# Mutation by mutation: a nanobody against a SnoaL-like domain-containing protein

Target, SnoaL-like domain-containing protein from unclassified Rhodospirillaceae: MAMTDRKTARTNADSTIRMIKGYLQAMEDRDLAGAASFLADDFQMHFPGDQTFHTLDELVSWGRPRYQWVKKAYEQFDFCPAGDENVVYCFGTLHGQWPDGSIFGDIRFIDRFVVRDGLLTNQKVWNDLAEVANR

Starting nanobody, numbered sequentially like the target: EVKLVESGGGLVQPGGSLRLSCAASGSITDLFIMGWYRQTPGKQRDLVADIDKNGLIEYGDSVKGRFTISRDNTKNTVYLQMNSLKPEDTAVYYCYGEVNVDDEYWGQGTQVTVSS

Modelled complex:
């Protein structure tokens, strides 16, 4: 009888998703130094409205007039390895407060992250904000 | 290279407490995550708790509320305070660390036995 001595503790998917959770929490806390520690030097972010940012300060400045605050509730993470990269899709909803004080919720989003060499290299974001804002 | 050295295991009565420590040393000690897994014979290692370099913590469901993980980045050390120990907590506890997603390290393991 063959005894198995395999040890399975943390998959590549688990490690990648855990890293992304750490980044997302640091950003939600506005701990930009902590968030930056997860990023590759050439990290790029692509947000709705054809917005491209290369620094976290650009993203925060862009978001400042859009909300008093915004938070994500994550529902699903899909792990998609692609050669020397790991791609993660994060699905969920946004909720927050508009500049006029009114509350919004149930705005669907998808974040697509790329990880290479243990660092985030790219983020792409889709959401339903335009559908809600045009009501 | 990273080396993880555990201490603090042992025998304890049900309801008792133990504190595990794990120190990282070597050429790279700025680990994005450190934590603890545990393993009983014939089973896979299960997450007990981990903590990232910014302090974000995750706990396994069976230990939430009873165990507390903490991290001292200046000493490259992670601690696991285990309270209200139960016989089902008996396992080998392994320190775990990652420099990045593809670069993981494990300690030698320390036995924790909860028995009356």
């Amino acid at each position: 009888m063959a005894m198995t001595d395999r040890k399975t503790a943390r998959t590549n998917a688990d490690s990648t998703i855990r890293m992304i959770k750490g980044y997302l929490q640091a950003m939600e806390d506005r701990d930009l130094a902590g968030a930056a520690s997860f990023l590759a030097d050439d990290f790029q972010m692509h947000f709705p409205g054809d917005q491209t940012f290369h620094t976290l300060d650009e993203l925060v400045s862009w978001g400042r007039p859009r909300y008093q605050w915004v938070k994500k509730a994550y529902e699903q993470f899909d792990f998609c390895p692609a050669g020397d990269e790991n791609v993660v899709y994060c699905f969920g909803t946004l909720h927050g407060q508009w500049p006029d004080g009114s509350i919004f919720g149930d705005i669907r989003f998808i974040d697509r992250f790329v990880v290479r060499d243990g660092l985030l290299t790219n983020q792409k974001v889709w959401n339903d904000l335009a559908e809600v804002a045009n009501r | 290279e990273v080396k993880l050295v555990e201490s603090g295991g042992g025998l304890v009565q049900p309801g008792g407490s133990l504190r595990l420590s794990c120190a990282a040393s070597g050429s790279i000690t700025d680990l994005f995550i450190m934590g603890w897994y545990r393993q009983t014979p014939g089973k896979q290692r299960d997450l007990v708790a981990d903590i990232d370099k910014n302090g974000l913590i995750e706990y396994g469901d069976s230990v939430k509320g009873r165990f507390t993980i903490s991290r001292d980045n200046t000493k490259n050390t992670v601690y696991l305070q285990m309270n209200s120990l139960k016989p089902e907590d008996t396992a080998v506890y392994y320190c775990y660390g990652e420099v990045n997603v593809d670069d993981e390290y494990w300690g030698q393991g320390t036995q924790v036995t909860v028995s009356s």

Every structure and binding effect described here is a computed prediction; nothing was measured in the lab.

## Leucine 56 to phenylalanine

In this trial, leucine 56 in CDR2 of the binder becomes phenylalanine. The mutant ranks higher than the starting design and becomes the baseline. Leu56 lies against the target's Arg18, Lys21 and Gln25, and its backbone hydrogen-bonds to Arg18. Phe56 keeps all of that and also reaches the target's Gly22, while the binder's Phe32 gains contact with Phe38. A likely reason is that the larger aromatic ring covers more of this helical surface. The hydrogen bond from the binder's Tyr96 to the target's Arg10 disappears, evidently at an affordable price in the model.

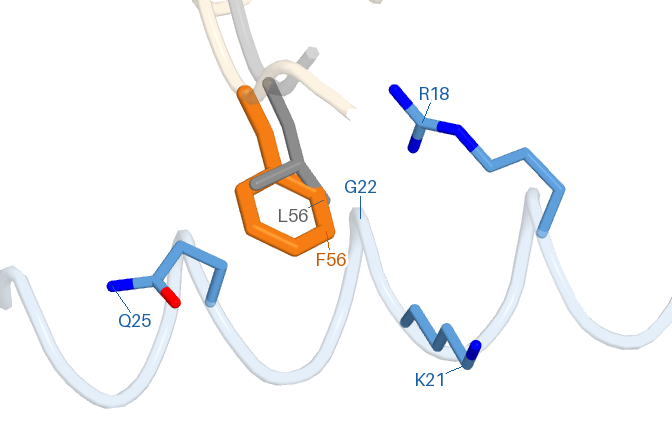
Leucine 56 to phenylalanine, with the old side chain in gray, the new one in orange and the target's Arg18, Lys21, Gly22 and Gln25 in blue. Throughout, dashed lines are the polar contacts of just the one model drawn; a bond that most other predictions lack is treated as absent in the text.

## Phenylalanine 56 to tryptophan

The same position now goes from phenylalanine to tryptophan. This mutant is predicted to bind far more weakly, so Phe56 stays in the baseline. Phe56 rests on the target's Arg18, Lys21, Gly22 and Gln25. With Trp56 the model finds no placement it can trust, so there are no new contacts to compare. Tryptophan is larger still, and it may simply be too big for the space that phenylalanine fills.

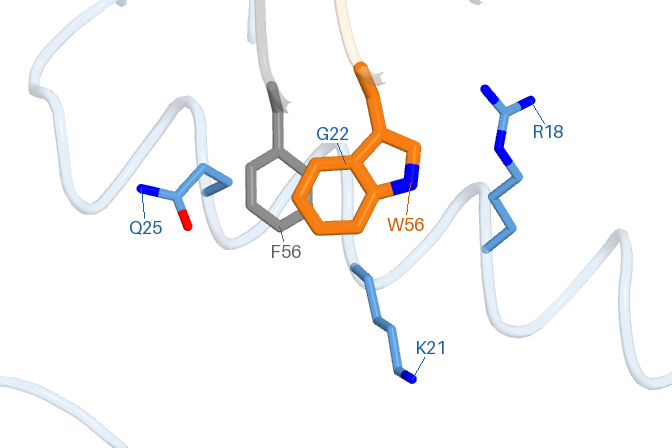
Phenylalanine 56 to tryptophan, shown with the target's Arg18, Lys21, Gly22 and Gln25.

## Valine 101 to serine

In CDR3, valine 101 is replaced by serine. The modelled interface deteriorates badly, and the baseline keeps Val101. That valine sits against the target's Ser15, Met19 and Gly118. The serine version yields no reliable pose, so its contacts can't be read. Serine is smaller and more polar, which probably suits a spot beside Met19 less well than a greasy side chain does.

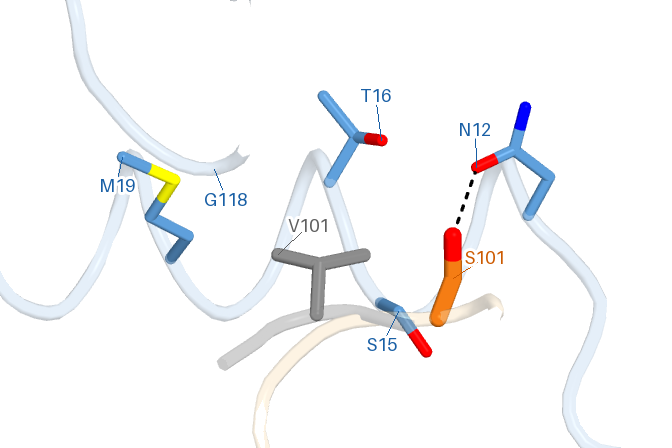
Valine 101 to serine, shown with the target's Asn12, Ser15, Thr16, Met19 and Gly118.

## Isoleucine 33 to leucine

Isoleucine 33, in CDR1, changes to leucine. The mutant ranks better and is the new baseline. Before and after, residue 33 packs against the target's Arg18, and no other contact is listed as changing. The two side chains have the same size and the same greasy character and differ only in where they branch, so the contacts don't explain the gain. A subtle difference in fit is possible, but that is a guess.

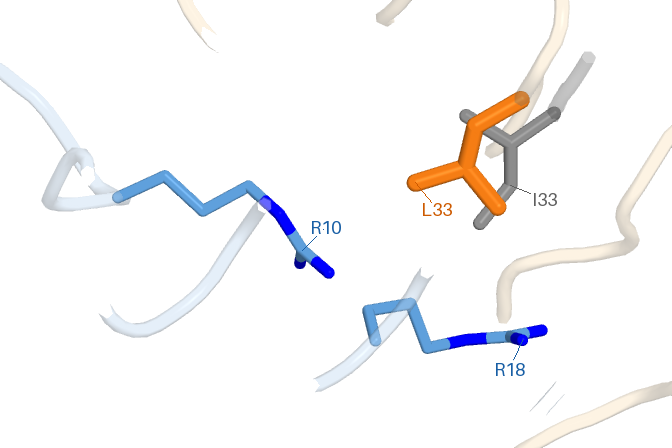
Isoleucine 33 to leucine, shown with the target's Arg10 and Arg18.

## Tyrosine 96 to valine

Tyrosine 96 in CDR3 is mutated to valine. The prediction hardly moves, and the baseline retains Tyr96. The tyrosine lies against the target's Arg10; the shorter valine gives that up and has only a marginal contact with Ala9. Elsewhere, the binder's Lys53 picks up packing on the target's Phe38. That gain may offset the loss, which would fit a level result.

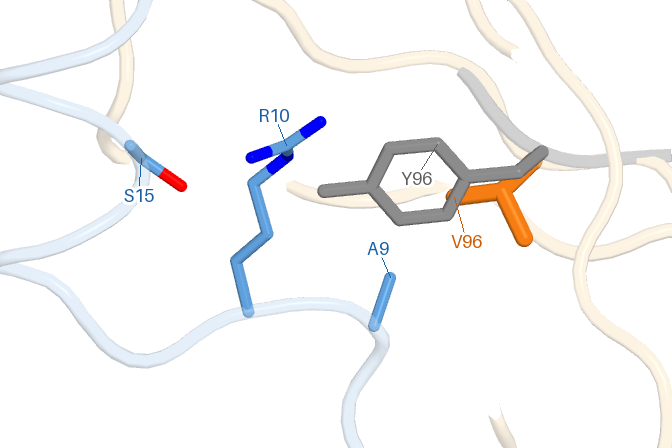
Tyrosine 96 to valine, shown with the target's Ala9, Arg10 and Ser15.

## Valine 101 to proline

Position 101 returns, this time from valine to proline. The modelled interface improves, and Pro101 enters the baseline. In the current baseline Val101 packs only on the target's Ser15. Pro101 touches Ser15, Thr16 and Met19, and its backbone hydrogen-bonds to Asn12. The neighbouring Asp102 of the binder also gains a hydrogen bond to Asn12. Proline is nonpolar and stiffens the chain, so it may hold this part of the loop in a shape that suits the target's helix.

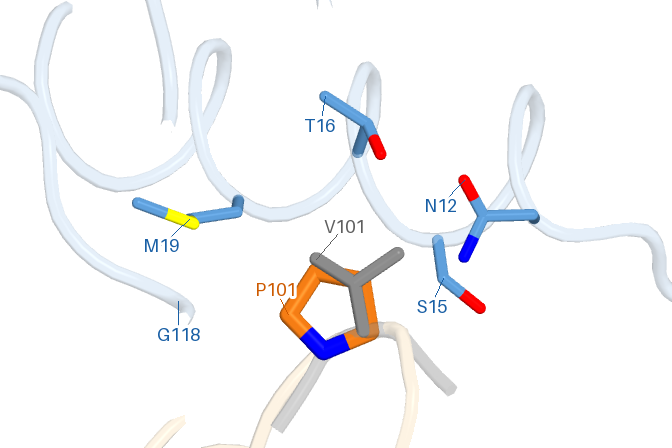
Valine 101 to proline, shown with the target's Asn12, Ser15, Thr16, Met19 and Gly118.

## Aspartate 30 to serine

Aspartate 30, in CDR1, becomes serine. The mutant ranks level with the baseline, which keeps Asp30. Neither side chain makes a lasting contact with the target, so removing the negative charge here costs and earns next to nothing in the model.

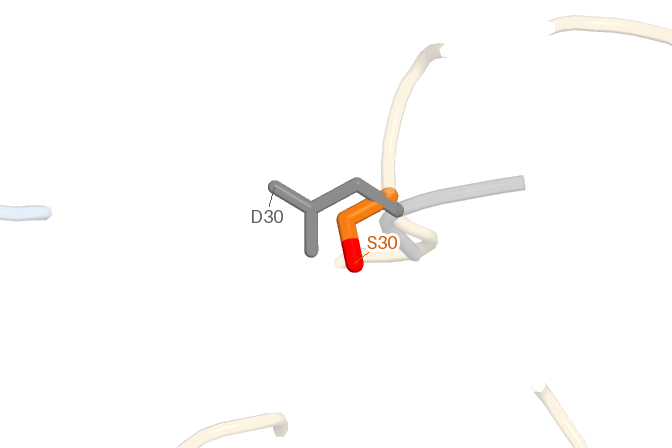
Aspartate 30 to serine, where no target residue is close enough to be drawn.

## Aspartate 52 to asparagine, with glutamate 98 to alanine

Two mutations come together: aspartate 52 in CDR2 to asparagine, and glutamate 98 in CDR3 to alanine. The pair ranks worse, and neither is kept. Asp52 forms a salt bridge with the target's Arg18; uncharged Asn52 can't, and it only grazes Arg18 and Gly22. Glu98 has a salt bridge to Arg10 and a hydrogen bond to Ser15, while Ala98 has no stable contact. The binder also shifts, costing Tyr37 its hydrogen bond to Arg10 and Asn54 its contacts with Gly34. Losing negative charge opposite arginines is a plausible cause, but this trial can't say which mutation matters more.

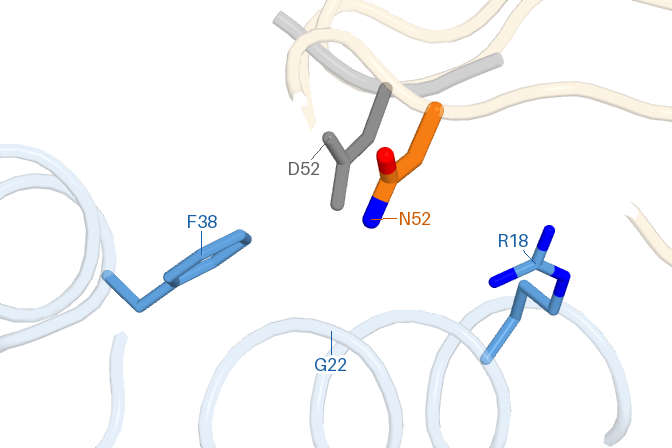
Aspartate 52 to asparagine, shown with the target's Arg18, Gly22 and Phe38.

## Leucine 33 to tyrosine, with proline 101 to serine

Here leucine 33 changes to tyrosine and proline 101 to serine. The double mutant is predicted to bind far more weakly, so Leu33 and Pro101 both remain. Leu33 packs on the target's Arg18, and Pro101 holds Asn12, Ser15, Thr16 and Met19. The model gives no dependable pose for the pair, leaving the new contacts unknown. Serine at 101 also fares badly by itself in place of valine, so it may contribute, but the share due to Tyr33 can't be separated.

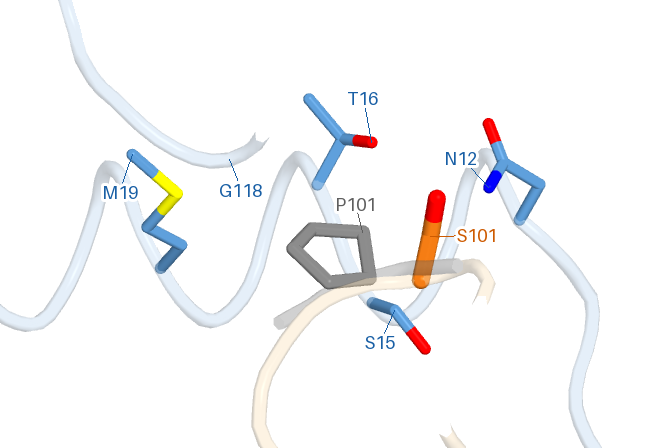
Proline 101 to serine, laid onto the earlier design's pose, with the target's Asn12, Ser15, Thr16, Met19 and Gly118.

## Asparagine 100 to arginine

Asparagine 100 in CDR3 is exchanged for arginine. The outcome is about even, and the baseline keeps Asn100. Both residues pack on the target's Gly118. The backbone hydrogen bond from Pro101 to the target's Asn12 is lost, while the binder's Asp102 now packs on that same asparagine. The position seems to tolerate a longer, positively charged side chain without profiting from it.

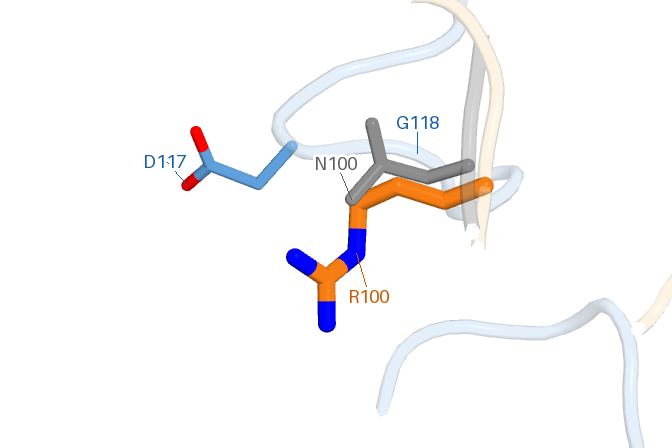
Asparagine 100 to arginine, shown with the target's Asp117 and Gly118.

## Phenylalanine 56 to leucine

Phenylalanine 56 goes back to the original leucine, now in the improved background. The mutant ranks worse, and Phe56 stays. Leu56 keeps the backbone hydrogen bond to the target's Arg18 and the packing on Arg18, Lys21 and Gln25, but loses contact with Gly22. This mirrors the first trial and supports the same inference: the aromatic ring fills this surface better than the smaller leucine does.

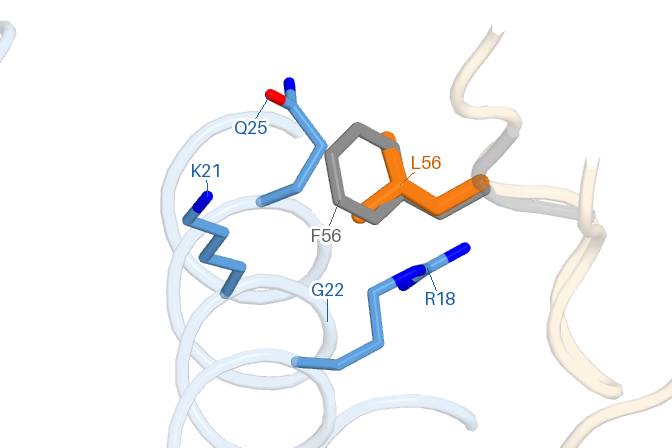
Phenylalanine 56 to leucine, shown with the target's Arg18, Lys21, Gly22 and Gln25.

## Aspartate 52 to valine

Aspartate 52 is replaced by valine, with no other change. The modelled interface deteriorates sharply, and the baseline keeps Asp52. The salt bridge to the target's Arg18 vanishes, and Val52 packs on Phe38 instead. The whole pose moves: Leu33 loses Arg18, while Glu58 swaps a salt bridge with Lys21 for one with Arg10. Greasy contact with Phe38 apparently doesn't repay the lost charge pairing.

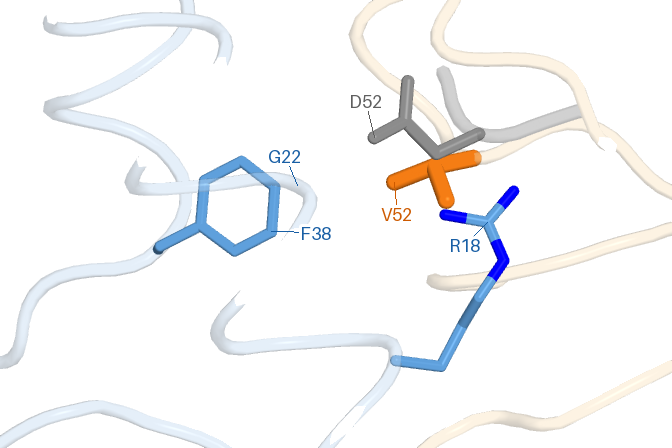
Aspartate 52 to valine, shown with the target's Arg18, Gly22 and Phe38.

## Glutamate 98 to tyrosine

Glutamate 98 turns into tyrosine. The mutant ranks far lower, and Glu98 remains. The salt bridge to the target's Arg10 goes, as does the hydrogen bond to Ser15, although Tyr98 still packs on Ser15. Next door, Pro101 loses its backbone hydrogen bond to Asn12 and its packing on Ser15 and Thr16. The bulky ring probably crowds this stretch of CDR3 and disturbs the contacts of Pro101.

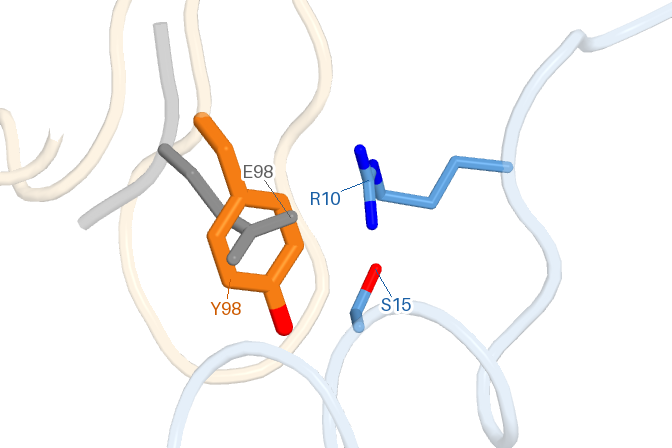
Glutamate 98 to tyrosine, shown with the target's Arg10 and Ser15.

## Aspartate 102 to isoleucine

Aspartate 102, also in CDR3, is swapped for isoleucine. Predicted binding becomes far weaker, so Asp102 is retained. The aspartate hydrogen-bonds to the target's Asn12; isoleucine has no polar group in its side chain to do so and finds no steady partner. Pro101 loses its own backbone hydrogen bond to Asn12 too, gaining only some packing on Gly118. A polar partner for Asn12 seems to matter here.

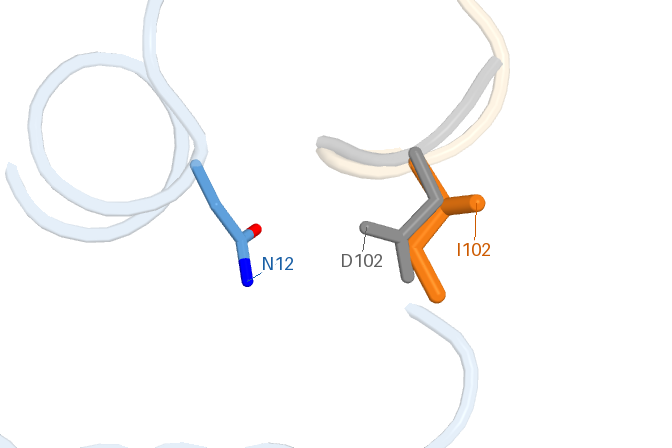
Aspartate 102 to isoleucine, shown with the target's Asn12.

## Glutamate 98 to alanine, with aspartate 103 to valine

Two CDR3 mutations arrive together: glutamate 98 to alanine and aspartate 103 to valine. The pair ranks better than the baseline and replaces it. On contacts alone this is surprising, since Ala98 gives up the salt bridge to the target's Arg10 and the hydrogen bond to Ser15, and residue 103 has no steady target contact before or after. The binder's Tyr96 does trade its hydrogen bond to Arg10 for one to Ser15, which may partly compensate. The contacts don't fully account for the gain, and it can't be assigned to either mutation.

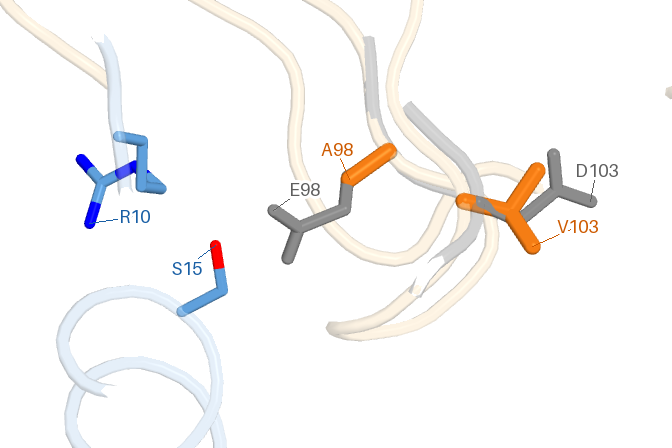
Glutamate 98 to alanine with aspartate 103 to valine, shown with the target's Arg10 and Ser15.

## Aspartate 50 to lysine

Aspartate 50 in CDR2 becomes lysine. The mutant is predicted to bind far more weakly, and the baseline keeps Asp50. That aspartate forms salt bridges with the target's Arg10 and Arg18. Lysine puts a positive charge where two arginines already sit, so repulsion is the likely problem. The model offers no trustworthy pose for the mutant.

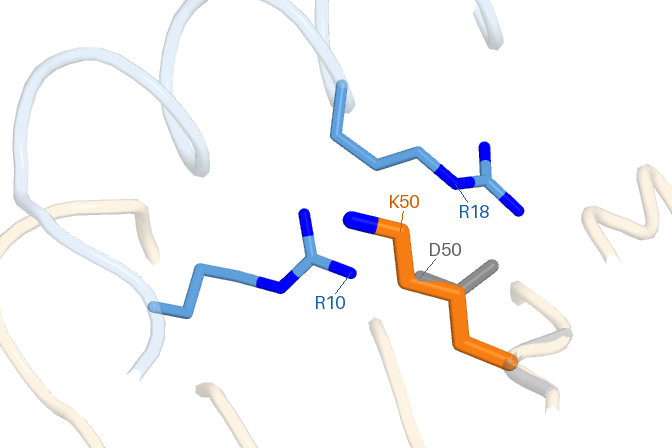
Aspartate 50 to lysine, laid onto the earlier design's pose, with the target's Arg10 and Arg18.

## Leucine 33 to isoleucine

Leucine 33 reverts to isoleucine in the current background. The two versions rank about the same, and the baseline holds on to Leu33. Either residue packs on the target's Arg18. The earlier advantage of leucine therefore doesn't clearly show up here, and the contacts give no reason why.

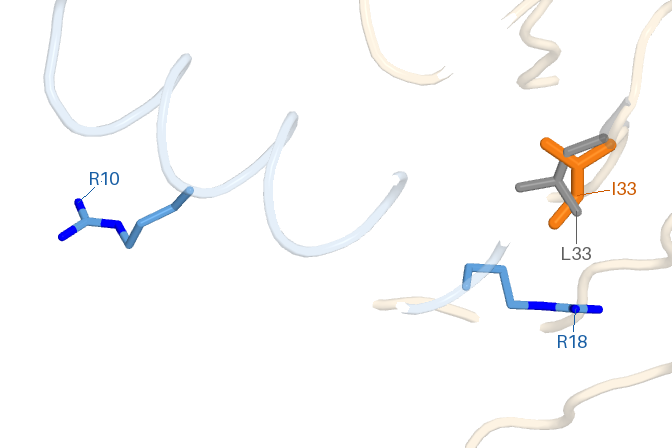
Leucine 33 to isoleucine, shown with the target's Arg10 and Arg18.

## Glutamate 104 to asparagine

Glutamate 104, late in CDR3, changes to asparagine. The prediction is essentially unchanged, and Glu104 stays in the baseline. Its hydrogen bond to the target's Ser15 is lost, and Asn104 finds no steady replacement. That single bond seems to add little in the model.

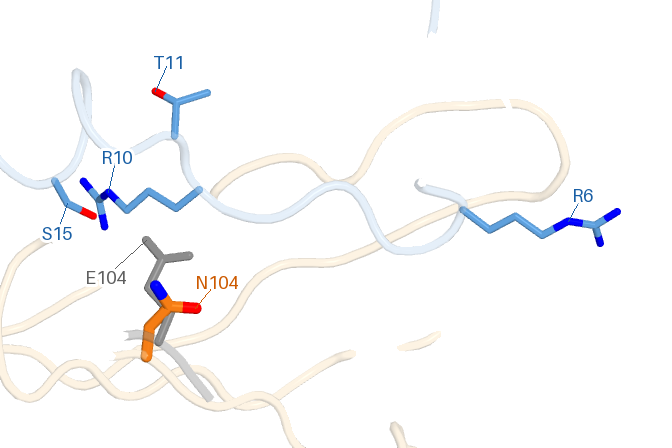
Glutamate 104 to asparagine, shown with the target's Arg6, Arg10, Thr11 and Ser15.

## The best design and what this target wants

The overall best carries Leu33, Phe56, Pro101, Ala98 and Val103, and is predicted to bind far more tightly than the starting nanobody.

Best design: EVKLVESGGGLVQPGGSLRLSCAASGSITDLFLMGWYRQTPGKQRDLVADIDKNGFIEYGDSVKGRFTISRDNTKNTVYLQMNSLKPEDTAVYYCYGAVNPDVEYWGQGTQVTVSS

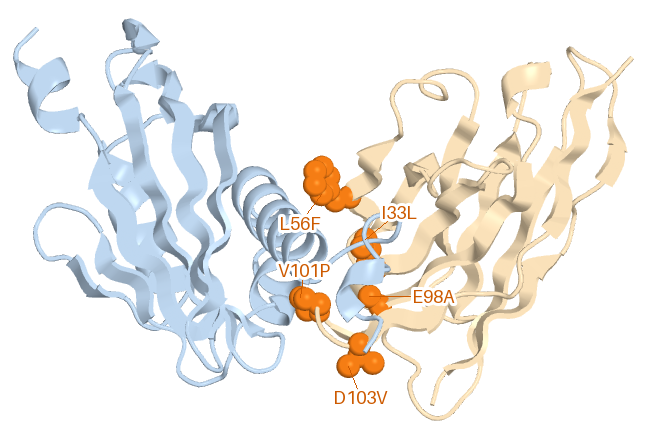
The whole complex, with the target in pale blue, the binder in pale orange and the side chains that differ from the start as orange spheres.

The predictions favor negative charge in CDR2 facing the target's arginines. Asp50 pairs with Arg10 and Arg18, and Asp52 with Arg18. Lysine at 50 and valine at 52 both fare very badly, and asparagine at 52 ranks worse in a pair. Glu58, untested, bridges Arg18 and Lys21 and is a sensible residue to leave alone.

Position 56 wants a phenylalanine: leucine covers less, and tryptophan appears to be too much. Position 101 wants a compact nonpolar residue, proline ahead of valine, and serine is best avoided. Beside it, Asp102 should stay polar to meet Asn12; isoleucine is a poor substitute.

Other positions call for more caution. Position 33 accepts leucine or isoleucine, with at most a modest preference for leucine, while tyrosine has been tried only alongside a harmful-looking partner. At 98, tyrosine does badly; alanine ranks better together with Val103 but worse together with Asn52, so its own effect is open. Positions 30, 96, 100 and 104 tolerate the single changes tried, which makes them reasonable places to vary for other purposes, but not obvious sources of tighter predicted binding.